Q: The target is a tail assembly chaperone from Bifidobacterium, or possibly one domain of it: MTAKKNDTETPKKEFPETFGQLVEEYPELKGLPELVPARDFNAEQSADFTVLLTLLDTQMPGLDAKDDPMDAALLVARVVSISNDFYKGLAKDEKAYEQWATGRDGNVLFSAFLALSMFYRVELGKSEASRTPTETARSN

The starting binder is a nanobody, numbered sequentially along its chain: EVQLVESGGGVVQPGGSLRLSCVASRINFALSWMAWYRQTPGNQRDWLATISFTGSTSYADSVKGRFTVSRDNAKNTVYLQMNSLRPEDTALYYCRDRRTGYWGQGTLVTVSS

Computed backbone of the complex, before any changes:
């Protein structure tokens, strides 16, 4: 079968659950040094991550007007700058992180930071869920 | 290289409902901002709704409260649930990957009494 789209059933895709799987799908993350895991975020890191996700959610809808590539480039730059500050602060070896982030195409860094941000969003959600006891729904 | 395929269009009576689907390939769908647009003959495409990679949504005033955009990352699919349909909703409906600018071919929705 050489069809561009598989004619057979395509398995459901899951977002990567481990960092290794994340790098396999998003090779722009290759060589990223160890970061503080979501379960170990202090309160400031959790709050800063909320700000980062809010930036992503609120700024990207404004890109619908494709007529201005400068606006798109400026948004990429803003997202990369804020993401880099956040993830640099998570790096256990800050010097190694700076080396990984240096000399990279801005769009490659943008893609890398989106993948990291989604990964951490999922991981932080799992950490939060493990703290909340499961209750019988009030309608049960 | 990006491919977007809309489906689920058809003919429906005023007040009815319809669910559109858009299956995406060759993009990082989980990290995408997907949007729905519509176009009537002789007019430009109008933005309707956007869904971010985290699932946050926004809507044009003309459809707010009647249309709901959603996504299923496991299926690389974005949906548009259209309720309380009116004749003015008759159009060709497109999905778009907002970062790359690629469009689907569209699916026709006709709302006729």
């Amino acid at each position: 079968m050489t069809a561009k789209k598989n004619d057979t059933e395509t398995p459901k895709k899951e977002f990567p659950e481990t960092f290794g799987q994340l790098v396999e799908e998003y090779p722009e993350l290759k060589g990223l040094p160890e970061l503080v895991p979501a379960r170990d975020f202090n309160a400031e890191q959790s709050a800063d991550f909320t700000v980062l996700l809010t930036l992503l959610d609120t700024q990207m809808p404004g890109l619908d007007a494709k007529d201005d590539p400068m606006d798109a480039a400026l948004l990429v730059a803003r997202v990369v700058s804020i993401s880099n500050d956040f993830y640099k602060g998570l790096a256990k070896d800050e010097k190694a992180y700076e080396q990984w982030a240096t000399g990279r195409d801005g769009n490659v860094l943008f893609s890398a930071f989106l993948a990291l941000s989604m990964f951490y969003r999922v991981e932080l959600g799992k950490s939060e869920a493990s703290r909340t006891p499961t209750e019988t729904a009030r309608s049960n | 290289e990006v491919q977007l395929v809309e489906s689920g269009g058809g003919v429906v009576q005023p007040g009815g409902s319809l669910r559109l689907s858009c299956v995406a390939s060759r993009i990082n769908f989980a990290l995408s901002w997907m949007a729905w647009y519509r176009q009537t003959p002789g007019n430009q495409r109008d933005w309707l709704a956007t869904i971010s990679f985290t699932g946050s949504t926004s809507y044009a005033d003309s459809v707010k409260g009647r249309f709901t955009v959603s996504r299923d990352n496991a299926k690389n699919t974005v949906y548009l649930q259209m309720n309380s349909l009116r004749p003015e909703d008759t159009a060709l409906y497109y999905c778009r990957d907002r970062r790359t600018g690629y469009w689907g071919q569209g699916t026709l929705v006709t709302v006729s009494s």

Where do they meet?

A: Mostly on target helices bearing hydrophobic Leu56, Met60, Phe110, Leu114 and Met118, along with acidic Asp57 and Asp64. The target's loop residues Phe15 and Tyr26 lie against the binder's CDR1. All structures and effects on binding described here come from computer prediction, not measurement.

Q: What does S52T do in CDR2?

A: It is expected to give a weaker binder. The binder's Ser52 hydrogen-bonds to the target's Asp57. Threonine keeps the hydroxyl but has no reliable pose, so its extra methyl may crowd the site.

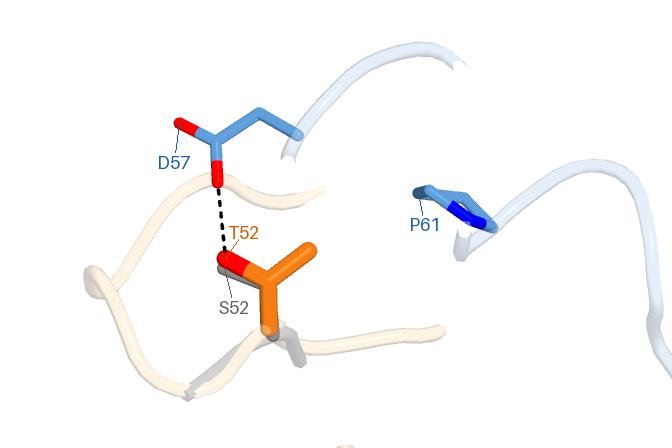
S52T near target Asp57 and Pro61, with the old side chain gray, the new one orange and target residues blue. These views use one predicted model apiece and draw its polar contacts as dashes; the text follows the consensus of the predictions, so the two can differ.

Q: And T50P, in the same CDR?

A: The calculation disfavors it. The binder's Thr50 rests against the target's Pro61, while the variant's placement is uncertain. Proline lacks both a hydroxyl and a backbone NH, and may distort the strand.

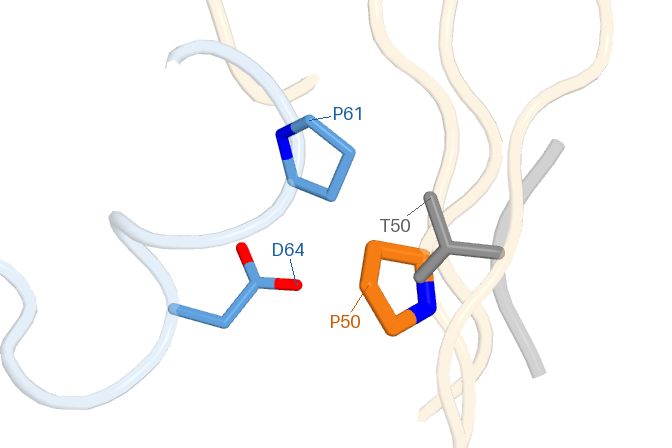
T50P beside target Pro61 and Asp64.

Q: How does F53L fare, also in CDR2?

A: The modelled interface deteriorates. The binder's Phe53 lies on the target's Leu56 and Met118. The smaller leucine may cover them less well in this setting, though no dependable pose shows this.

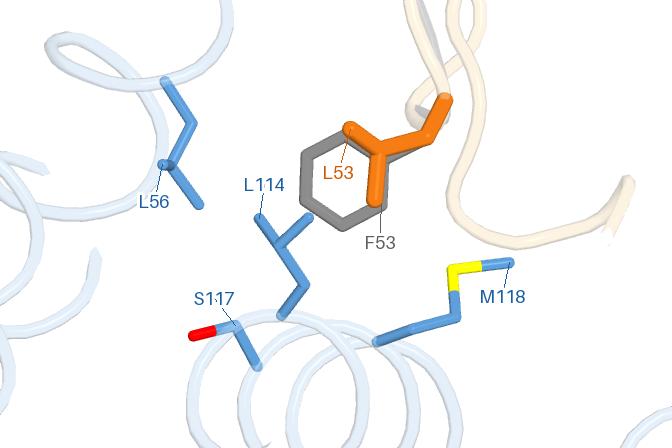
F53L laid onto the earlier design's pose, near target Leu56, Leu114 and Met118.

Q: What about A30F+S56G+R98S, one change in each CDR?

A: The prediction is about level, so the starting sequence remains the working design. Originally, the binder's Ala30 touches target Phe15, Ser56 hydrogen-bonds to target Asp57, and Arg98 forms a salt bridge with target Asp64. The variant's pose is too uncertain to tell whether gains offset losses.

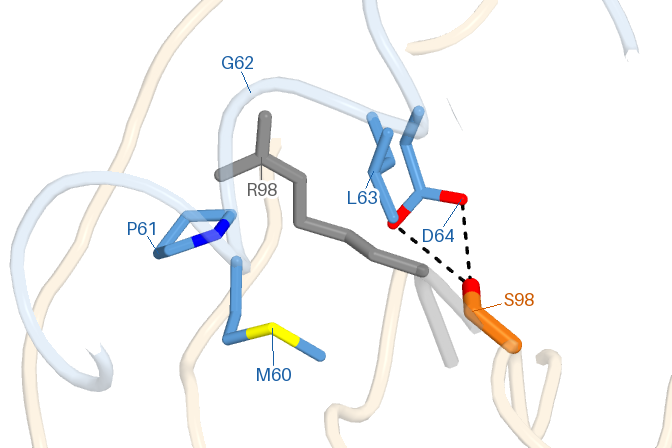
R98S near target Met60, Pro61 and Asp64.

Q: And F53L+T54I+R98S, across CDR2 and CDR3?

A: This combination is expected to be a stronger binder and becomes the working design. The binder's new Leu53 keeps target Met118 but loses Leu56. Its Ile54 gives up threonine's hydrogen bonds to target Asp57 and Arg121, instead lying against both and reaching the target's own Leu53. Ser98 replaces the salt bridge to target Asp64 with a hydrogen bond, and loses arginine's bond to the Pro61 backbone.

Elsewhere, the binder's Thr50 gains a hydrogen bond to Asp64, and its Trp47 meets target Ala65. Added hydrophobic contact may help, but no single change can take the credit, and F53L alone is disfavored.

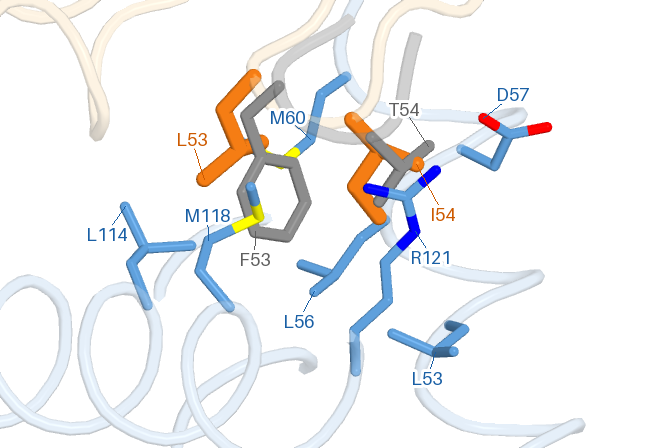
T54I and F53L near target Leu53, Asp57, Met118 and Arg121.

Q: What happens with L31D in CDR1?

A: The modelled interface deteriorates sharply. The binder's Leu31 nestles among the target's Tyr26, Leu114, Ala115 and Met118. Aspartate yields no trustworthy pose, probably because burying a charge in this oily pocket is costly.

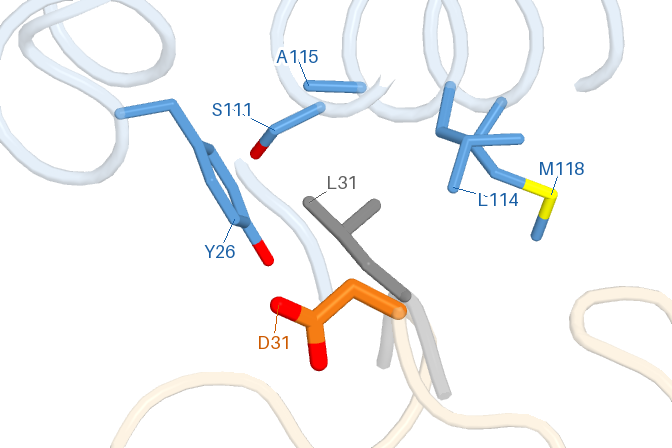
L31D laid onto the earlier design's pose, near target Tyr26, Leu114, Ala115 and Met118.

Q: What of L31Q+S52V+S56I, in CDR1 and CDR2?

A: It is expected to be a much weaker binder and cannot be placed reliably. Glutamine brings a polar amide to the Leu31 pocket, valine adds bulk where Ser52 now touches target Pro61, and isoleucine removes Ser56's hydroxyl bond to target Asp57. Any of these could contribute.

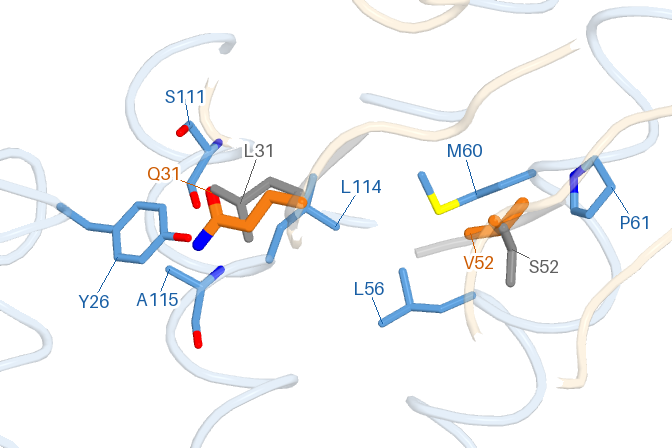
L31Q and S52V laid onto the earlier design's pose, near target Tyr26, Pro61 and Leu114.

Q: And S56G by itself?

A: The calculation favors it, and it joins the working design. The binder still hydrogen-bonds to target Asp57, now through the Gly56 backbone, and its Trp47 gains contact with target Pro61. Glycine's flexibility may let CDR2 settle more comfortably.

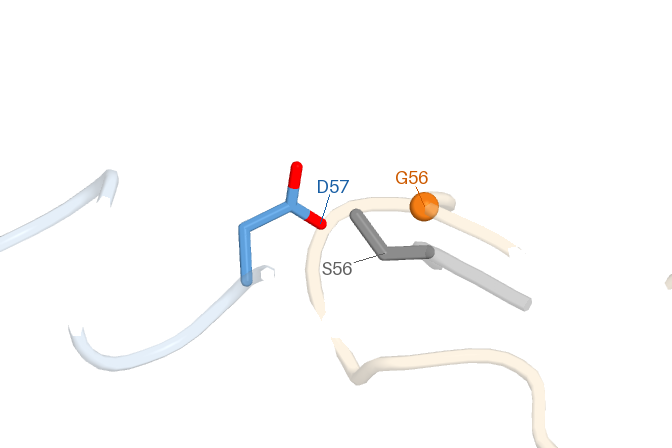
S56G beside target Asp57.

Q: What does A30F do alone in CDR1?

A: The modelled interface improves, so the change is kept. Alanine reaches only the target's Phe15, whereas phenylalanine spans Lys13, Glu14 and Phe15. The binder's framework Ala74 also gains a backbone-to-backbone hydrogen bond with Lys13, suggesting that the ring helps hold this target loop in place.

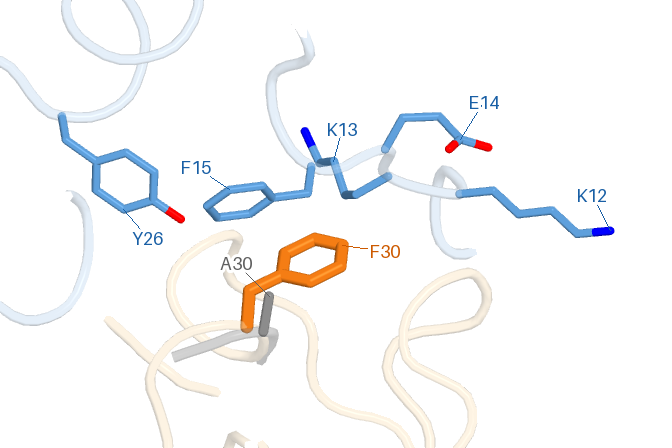
A30F near target Lys13, Glu14 and Phe15.

Q: How about S58G in CDR2?

A: The calculation is essentially indifferent, and serine stays. The binder's Ser58 leans on target Pro61, which glycine only grazes. The binder's Thr50 gains packing against target Asp64, but Phe30 loses target Lys13, and Trp33 loses its packing and backbone hydrogen bond with target Leu56. These shifts bring no clear net gain.

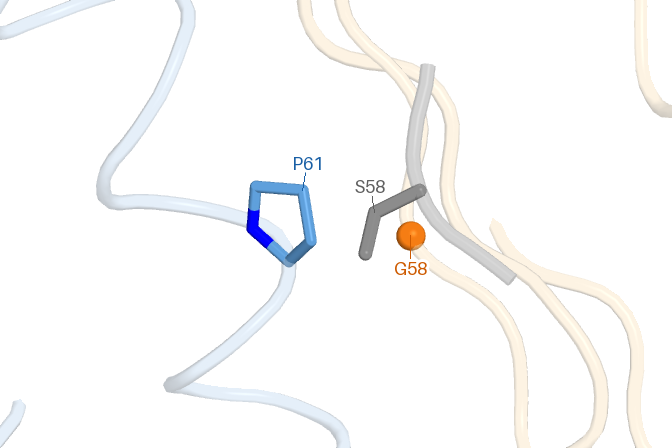
S58G beside target Pro61.

Q: And I27H in CDR1?

A: A weaker binder is expected. Neither side chain touches the target consistently, and the binder's Tyr37 even gains a hydrogen bond to target Asp64. The contacts do not explain this result.

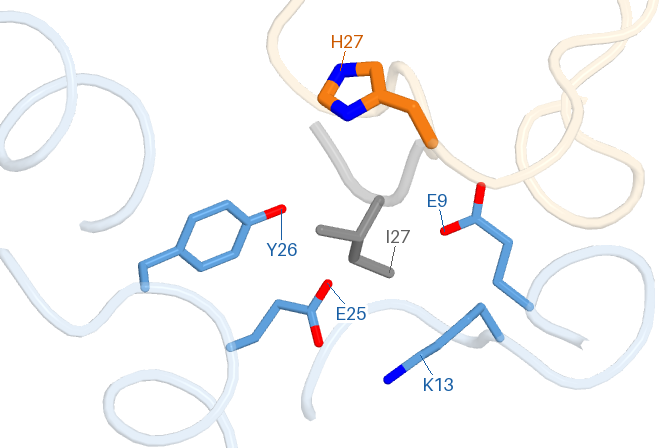
I27H with target Lys13, Glu25 and Tyr26.

Q: What does L31F do?

A: It is strongly disfavored by the calculation. Leucine's fit against target Tyr26, Leu114, Ala115 and Met118 gives way to an uncertain pose. Phenylalanine is hydrophobic too, so its large, rigid ring is the likely problem.

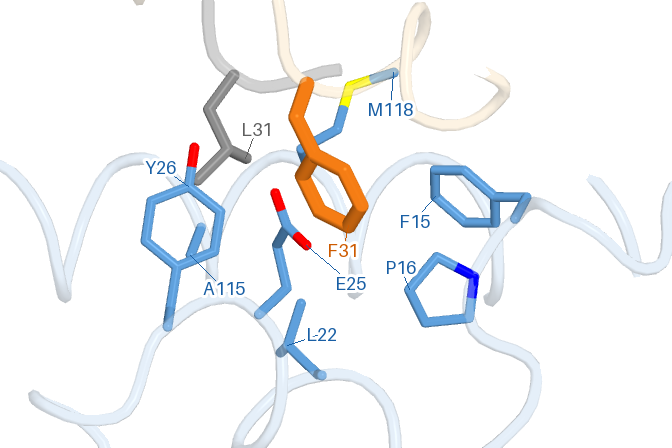
L31F among target Phe15, Tyr26, Ala115 and Met118.

Q: And L31I?

A: This one is expected to be a stronger binder and enters the working design. The binder's Ile31 keeps target Tyr26, Leu114 and Ala115, exchanging Met118 for Ser111. It matches leucine in size but branches nearer the backbone, which apparently suits the pocket's shape.

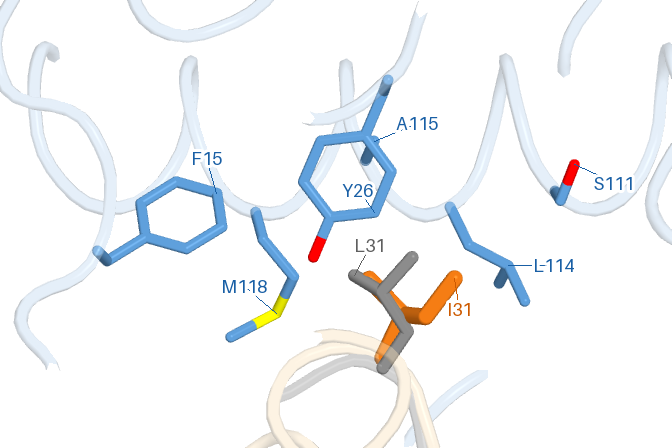
L31I among target Tyr26, Ser111, Leu114, Ala115 and Met118.

Q: What about S52I in CDR2?

A: The modelled interface deteriorates badly, leaving no dependable pose. The binder's Ser52 sits against target Asp57 and hydrogen-bonds to it. Isoleucine removes the hydroxyl and adds bulk. Since threonine is also disfavored, the position seems to need smallness as well as polarity.

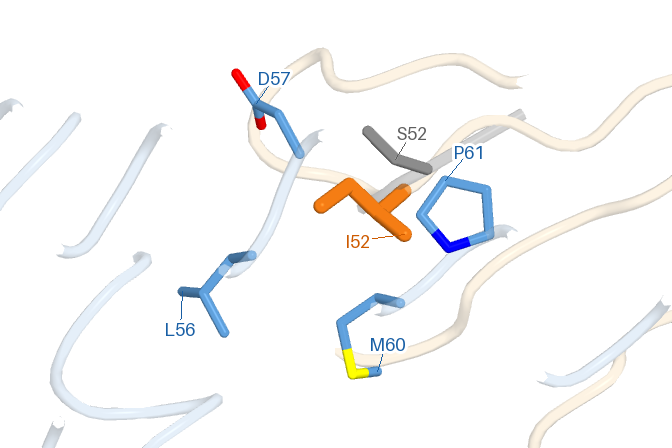
S52I near target Asp57, Met60 and Pro61.

Q: And S98W in CDR3?

A: The calculation disfavors it heavily. The binder's Ser98 touches target Met60 and hydrogen-bonds to Asp64. The variant's pose is unclear, but tryptophan's stiff rings may fit poorly where serine, or the original flexible arginine, can reach that carboxylate.

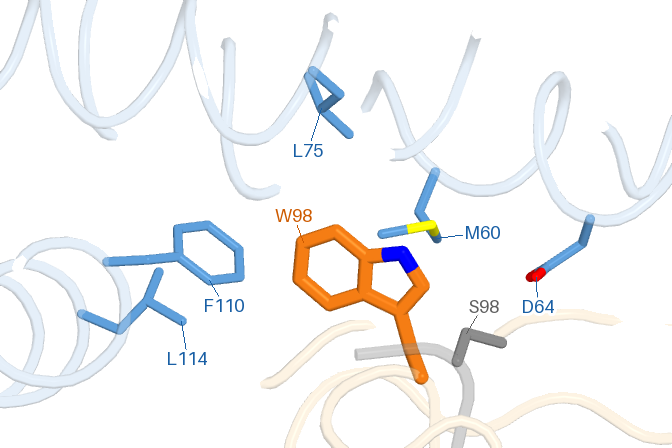
S98W laid onto the earlier design's pose, near target Met60, Asp64 and Phe110.

Q: Which design is best overall?

A: The one carrying A30F+L31I+F53L+T54I+S56G+R98S. It has a confidently modelled interface and is expected to be a much stronger binder than the start: EVQLVESGGGVVQPGGSLRLSCVASRINFFISWMAWYRQTPGNQRDWLATISLIGGTSYADSVKGRFTVSRDNAKNTVYLQMNSLRPEDTALYYCRDSRTGYWGQGTLVTVSS

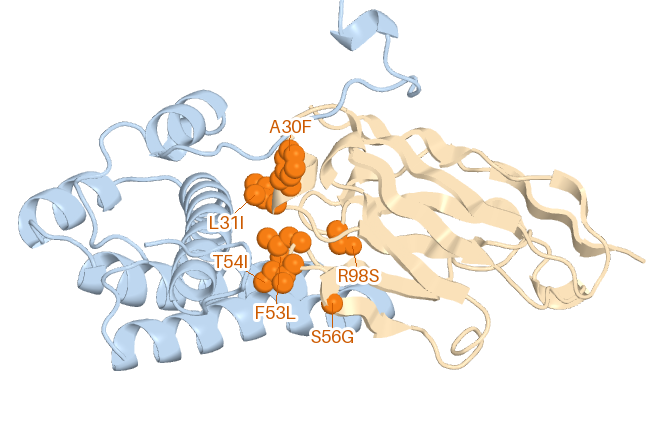
The whole final complex, with the target pale blue, the binder pale orange and side chains that differ from the start as orange spheres.

Q: What does this target want from a binder?

A: The predictions favor well-fitted hydrophobic side chains alongside small polar ones. In CDR1, that means an aromatic ring at 30 against the target's Lys13 to Phe15 loop, and isoleucine at 31 between target Tyr26 and Leu114. The binder's Trp33, never varied, covers target Leu56, Met60, Phe110 and Leu114. Its Leu53 and Ile54 extend the hydrophobic contact, though they are favored only as a set with Ser98.

The target's aspartates take hydrogen bonds: Asp57 from the binder's Ser52 and Gly56 backbone, and Asp64 from its Thr50 and Ser98. The binder's Arg96 pairs with target Asp67. The predictions argue against aspartate or a large ring at binder position 31, branched side chains at 52, proline at 50, tryptophan at 98 and histidine at 27.